The target was an HTH merR-type domain-containing protein from Cyanophyceae.

Target sequence: MEKQFFTSKQAAQMTGCTLRQLQYWREKEVIVPTINGTGTGRSVYYSRSEVMELAVMEYCLKVGLNFEAAAATVKRLKDEGLILTNDEKAPRRFMLCWDGIKGRLTFMEFELKKAIALLEKGKAIIPVWLDEIYQGLSLKV

Starting binder sequence: MTKRRKRELRRLIYEGYKAAERRLYLEAIEAGSEEAVAEEFREAHRESMRAIRAVDDAEDDDDD

Predicted complex (target, then binder):
């Protein structure tokens, strides 16, 4: 039987987040679980898809993104429906890539030739490989 | 299909999946068991993934 809903404690344990982070991200509306009770003190539950959102957020922070950049990355994946694209048969892989014109990291689909060219110039690349992030959740259960 | 339309369709599919998660949660609570809706959860996920892959595989247009 595959579990479908997770308390905040379970979600934090699976993703490596803290309960304080989960609360803060709800307050900032970065990741707001669909099942959040009635405001009467009932438990908040994260779905499997929302645990994946948490995992992406945690990964982004762990690799050094500040809160705003990590939140923007998660928002982009959510708004474009990409969170569900963690299928190992046809994985969707992305990167944050230094854009010298904009002077910041920008989100795009992973492209090996561009990544290599930037690394050869010593520029920042942060892979966001949804299949790898998803597999990390399985190992933590 | 344009890249913009693909993004919009994928977003709508995810929003629909999230709505299905909420509905199935409520059904599980009424039944007193997640097991009672487990197959419906798996089907909703499979359907959403199938739809996402179909959007991704659609032929790209030049007018983006």
């Amino acid at each position: 039987m595959e579990k479908q809903f997770f308390t905040s404690k379970q979600a934090a344990q699976m993703t490596g987040c803290t309960l304080r982070q989960l609360q803060y991200w709800r307050e900032k509306e970065v990741i707001v679980p669909t099942i959040n009770g009635t405001g009467t003190g009932r438990s908040v539950y994260y779905s499997r898809s929302e645990v994946m959102e948490l995992a992406v957020m945690e990964y982004c922070l762990k690799v050094g993104l500040n809160f705003e950049a990590a939140a923007a990355t998660v928002k982009r994946l959510k708004d474009e429906g990409l969170i569900l694209t963690n299928d190992e048969k046809a994985p969707r892989r992305f990167m944050l890539c230094w854009d010298g014109i904009k002077g910041r990291l920008t989100f795009m689909e992973f492209e090996l030739k561009k990544a290599i060219a930037l690394l050869e110039k010593g520029k920042a690349i942060i892979p966001v490989w949804l299949d790898e992030i998803y597999q990390g959740l399985s190992l933590k259960v | 299909m344009t890249k913009r339309r693909k993004r919009e369709l994928r977003r709508l599919i995810y929003e629909g999946y999230k709505a299905a998660e909420r509905r199935l949660y409520l059904e599980a609570i009424e039944a007193g068991s997640e097991e009672a809706v487990a197959e419906e959860f798996r089907e909703a996920h499979r359907e959403s993934m199938r739809a996402i892959r179909a959007v991704d595989d659609a032929e790209d247009d030049d007018d983006d």

All structures and outcomes here were computed rather than measured, so each binding effect is a prediction.

The first trial combined Glu21→Thr and Ile52→Ser in the binder, and the pair was expected to weaken the complex greatly. Glu21, on the first helix, had hydrogen-bonded to the target's Ser47 and Ser49, while Ile52, on the second, only grazed the target. The variant had no reliable pose. Losing those hydrogen bonds was a plausible cause, though this trial could not separate the replacements.

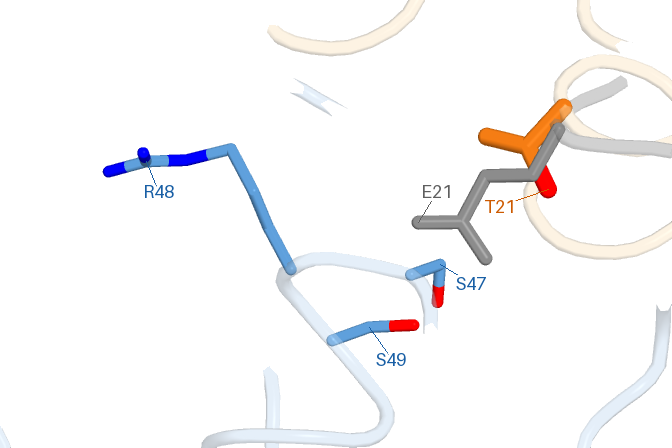
Glu21→Thr laid onto the earlier pose near target Ser47, Arg48 and Ser49, with the old side chain gray, the new one orange and target residues blue. Here and below, any dashes link polar atoms that lie close in one sampled model; some don't hold up in repeat predictions, and the text doesn't count them.

Ser48→Asn, on the binder's second helix, likely made it neither tighter nor looser than the starting design. Both small polar side chains merely brushed the target's Leu84, which suggested that the position contributed little. Serine stayed.

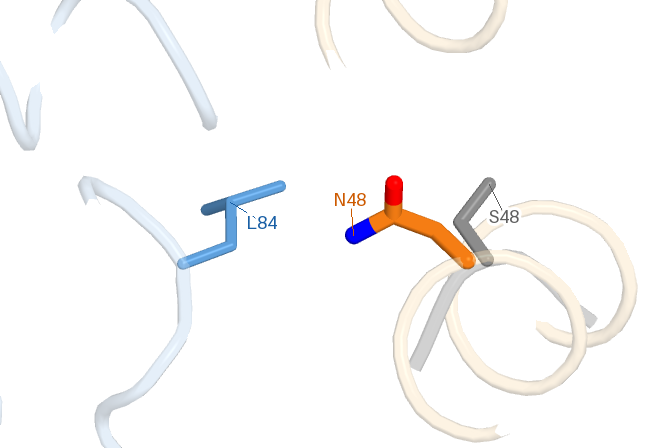
Ser48→Asn beside target Leu84.

With Glu35→Lys, the binder was predicted to hold the target about as tightly as before. Either residue, on the second helix, rested against the target's Met1, so that contact seemed indifferent to the sign of the charge. The replacement was not kept.

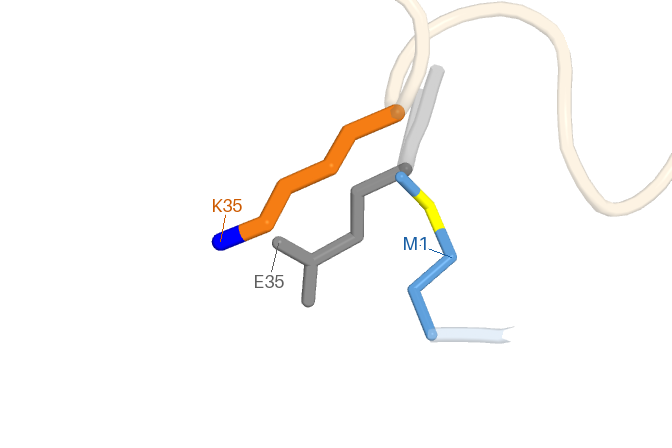
Glu35→Lys beside target Met1.

Glu34→Asp, also on the second helix, was expected to strengthen the complex. The shorter acid kept a hydrogen bond to the backbone of the target's Gln4 and packed against that residue, but gave up a salt bridge to Lys3 and contact with Phe5. Elsewhere, binder Arg42 gained a salt bridge to target Glu2. That exchange may have helped, and the variant became the best design so far.

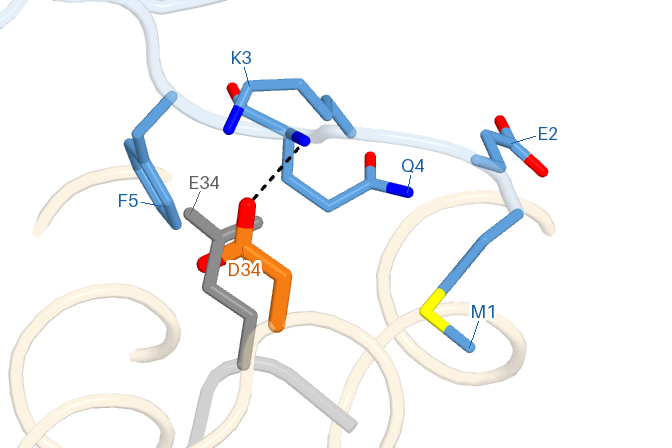
Glu34→Asp beside target residues Met1 through Phe5.

Phe41→Arg together with Arg42→Ser likely made a far looser binder than the best design so far. On the second helix, Phe41 had lain against the target's Gln4 and Phe5, and Arg42 had paired with Glu2. No dependable pose remained. Losing the aromatic ring, the salt bridge or both could have been responsible, and the pair was discarded.

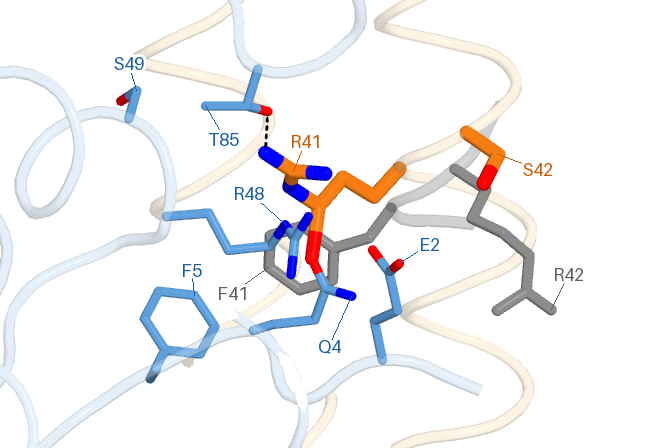
Phe41→Arg and Arg42→Ser near target Glu2, Gln4, Phe5 and Arg48.

The variant carrying Tyr14→Arg and Glu21→Ser was predicted to bind much less tightly. Tyr14, on the first helix, had packed against the target's Ser49, Lys78, Ile83 and Leu84 and hydrogen-bonded to Glu53. Arginine probably fitted that partly nonpolar surface poorly, and serine lacked the reach and charge of Glu21. With no convincing pose and two changes, neither could be singled out, and both were dropped.

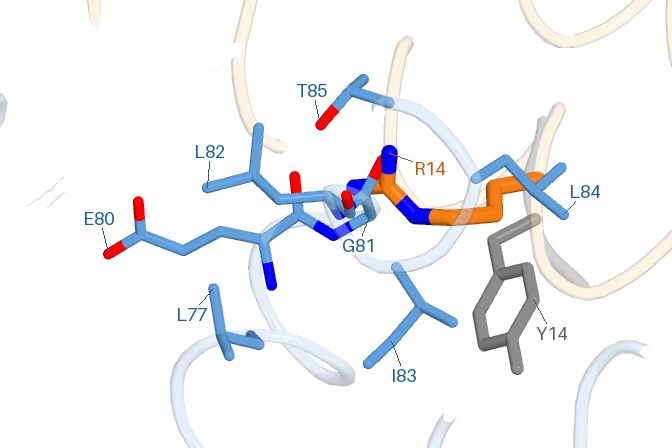
Tyr14→Arg laid onto the earlier pose near target Gly81, Ile83 and Leu84.

Met49→Leu, on the binder's second helix, was expected to leave the complex about as stable. Leucine packed against the target's Leu84 and Thr85 just as methionine had, so either hydrophobic side chain appeared adequate. Methionine was retained.

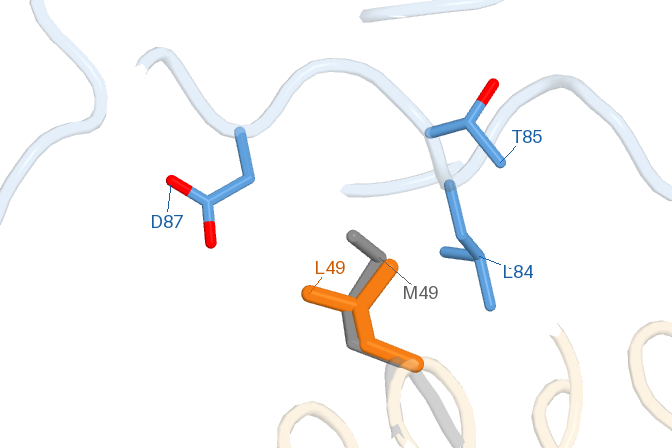
Met49→Leu near target Leu84, Thr85 and Asp87.

Asp56→Glu likely loosened binding severely and was set aside. Asp56, late in the second helix, had formed a salt bridge with the target's Arg92. Glutamate preserved the charge, yet the variant could not be placed with confidence. The extra methylene may have upset the geometry, but the contacts did not explain so large an effect.

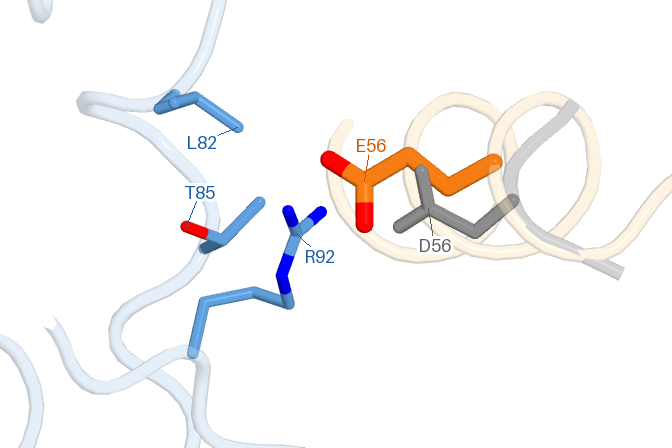
Asp56→Glu laid onto the earlier pose near target Leu82, Thr85 and Arg92.

Taken alone, Lys18→Asn was predicted to give a much weaker binder than the best design so far. From the first helix, Lys18 had formed salt bridges with the target's Glu50 and Glu53. Asparagine, shorter and neutral, could not offer that pairing, which may be why no reliable pose emerged. Lysine stayed.

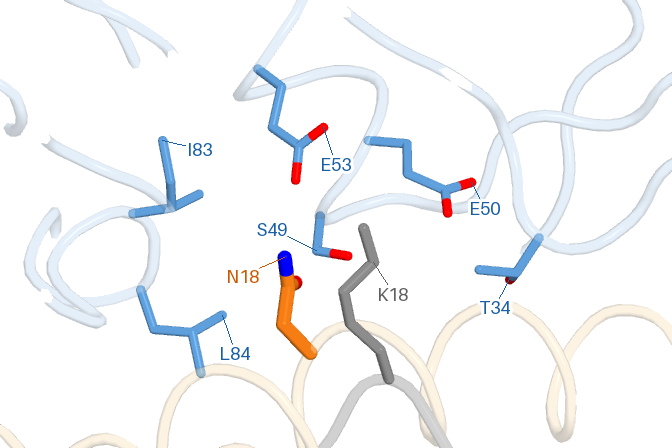
Lys18→Asn laid onto the earlier pose near target Ser49, Glu50 and Glu53.

Lys18→Ala was expected to weaken the complex sharply. Alanine favors helices, but it could replace neither the salt bridges nor lysine's packing against target Glu50, and the pose was again uncertain. Together, the two variants suggested that this acidic patch needed a long, positive side chain, and lysine was kept.

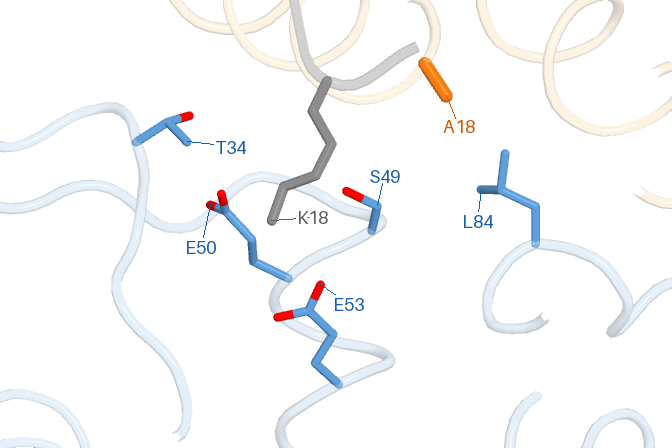
Lys18→Ala laid onto the earlier pose near target Ser49, Glu50 and Glu53.

Glu21→Thr, this time by itself, likely made a far looser binder. Glutamate had hydrogen-bonded to the target's Ser47 and Ser49, including the Ser49 backbone, despite the like charge of nearby Glu50. With threonine there was no trustworthy pose, probably because a short hydroxyl side chain could not reproduce that network. The replacement was dropped, having proved sufficient for a loss like that in the first trial.

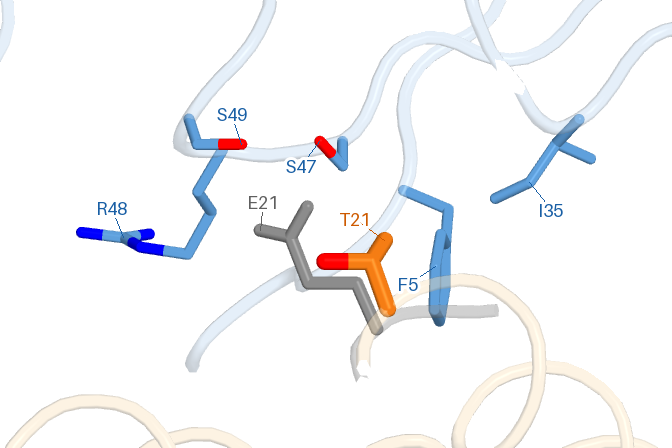
Glu21→Thr laid onto the earlier pose near target Ser47, Arg48 and Ser49.

The Phe41→Tyr variant was predicted to bind more tightly than the best design so far. The ring still packed against the target's Gln4 and Phe5, and now also met Arg48 and hydrogen-bonded to its backbone. Binder Asp34 gained a salt bridge to target Lys3, and binder Lys18 a hydrogen bond to target Ser49, though the first helix lost some packing. Adding a hydroxyl while preserving the ring probably accounted for the gain, and Tyr41 was carried forward alongside Asp34.

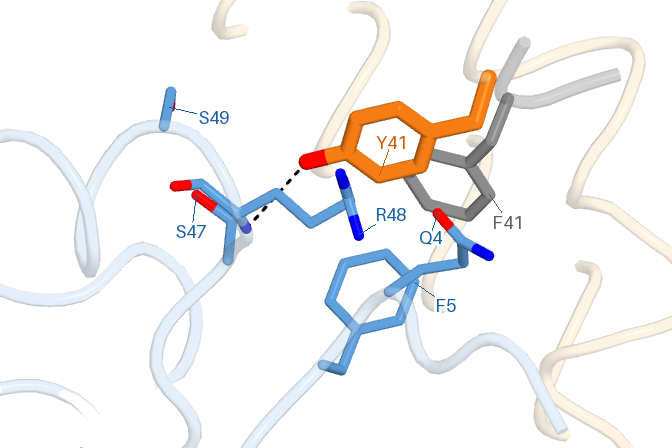
Phe41→Tyr near target Gln4, Phe5 and Arg48.

Arg10→Glu with Asp56→Ala was expected to weaken the complex greatly. Arg10, on the first helix, had paired with the target's Glu80, and Asp56 with its Arg92. The binder shifted to a different pose, in which Glu10 paired with target Arg93 and touched Phe110 and Leu112, while Ala56 made no lasting contact. The new contacts apparently did not make up for the old arrangement. Neither replacement was tested alone, and neither was kept.

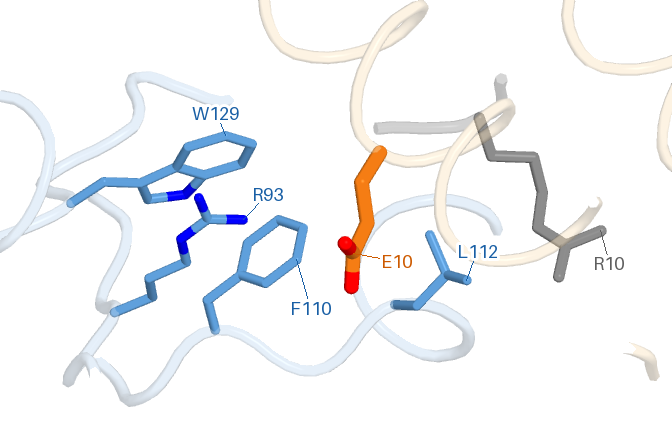
Arg10→Glu, with the old binder laid onto the new pose, near target Arg93, Phe110 and Leu112.

Tyr25→Ile with Asp34→Glu likely made a tighter binder. On the first helix, Tyr25 had packed against the target's Phe5, Ile35 and Tyr45. Isoleucine kept Phe5 and Ile35 and exchanged Tyr45 for Gln4 and Ser47. The restored Glu34 lacked aspartate's salt bridge to target Lys3 and hydrogen bond to the Phe5 backbone, but packed along Met1, Gln4 and Phe5 and hydrogen-bonded to Gln4. Closer packing may have helped, though the credit could not be divided. Both replacements entered the best design so far.

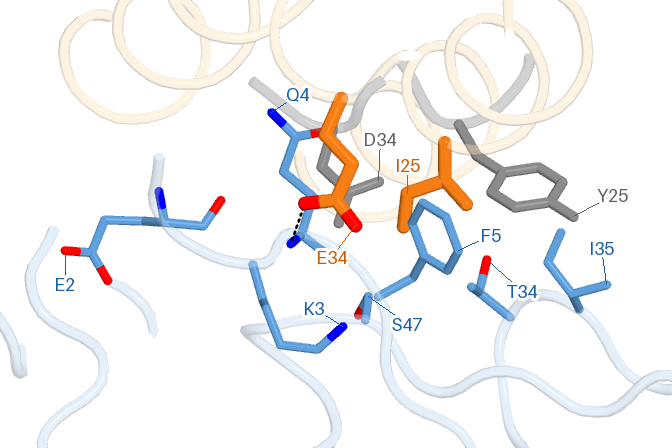
Asp34→Glu and Tyr25→Ile near target Lys3, Gln4, Phe5, Ile35 and Ser47.

Taken alone, Val37→Ser was predicted to bind far less tightly and was not adopted. Valine, on the second helix, had only skimmed the target's Gln4, and serine only skimmed Met1. Neighboring contacts shifted, with binder Ile25 losing target Gln4, but these changes hardly explained the size of the effect. Valine may have supported packing between the binder's own helices.

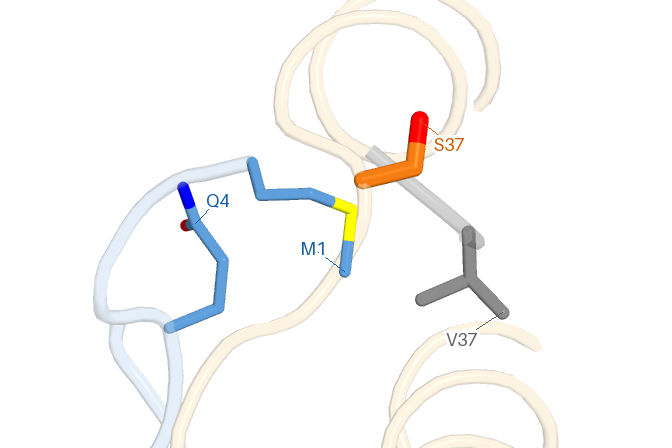
Val37→Ser near target Met1 and Gln4.

Glu21→Gln was expected to weaken the complex greatly, so glutamate stayed. Despite its similar size, glutamine held no stable contact with the target, and the hydrogen bonds to Ser47 and Ser49 disappeared. Binder Ile25 and Glu34 also lost contacts with target Gln4. Length alone therefore seemed insufficient, and the site probably needed the carboxylate, a stronger hydrogen-bond acceptor than an amide.

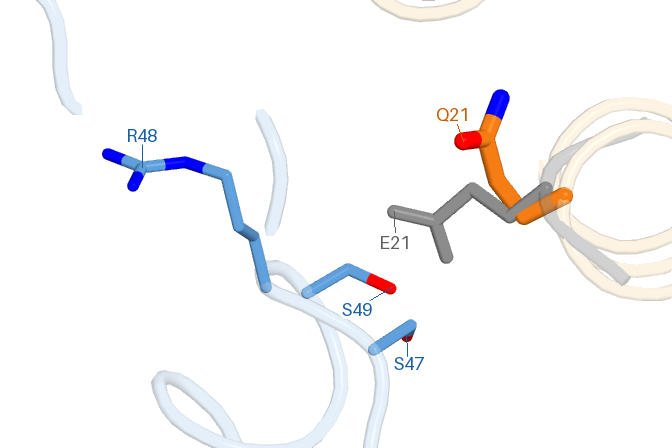
Glu21→Gln near target Ser47, Arg48 and Ser49.

The best design overall came from the fourteenth trial. It differed from the start only by Tyr25→Ile and Phe41→Tyr, since position 34 had returned to glutamate. It was predicted to bind far better than the starting design, with a confidently modeled interface.

Final binder sequence: MTKRRKRELRRLIYEGYKAAERRLILEAIEAGSEEAVAEEYREAHRESMRAIRAVDDAEDDDDD

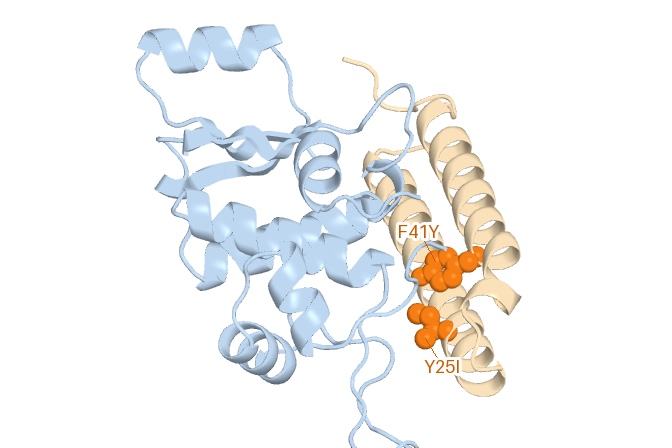
The final complex, with the target pale blue, the binder pale orange and the side chains that differ from the start as orange spheres.

On the binder's first helix, the predictions favored Glu21 accepting hydrogen bonds from the target's Ser47 and Ser49, and a long, positive Lys18 facing its Glu50 and Glu53. They also supported hydrophobic Ile25 against target Phe5 and Ile35, and aromatic Tyr14 against target Lys78 and Ile83, although both positions were changed only in pairs.

On the second helix, they favored Tyr41, whose ring and hydroxyl suited the target's Gln4 and Arg48, with its backbone hydrogen bond going to Gln4 in the final model. They also favored an acid at binder position 34 beside target Gln4, methionine or leucine at 49 against target Leu84, and Asp56 opposite target Arg92. Binder positions 35 and 48 tolerated the replacements tried.

The predictions argued against neutral residues at binder positions 18 and 21, a longer acid at 56, and serine in place of Val37, however little that valine touched the target.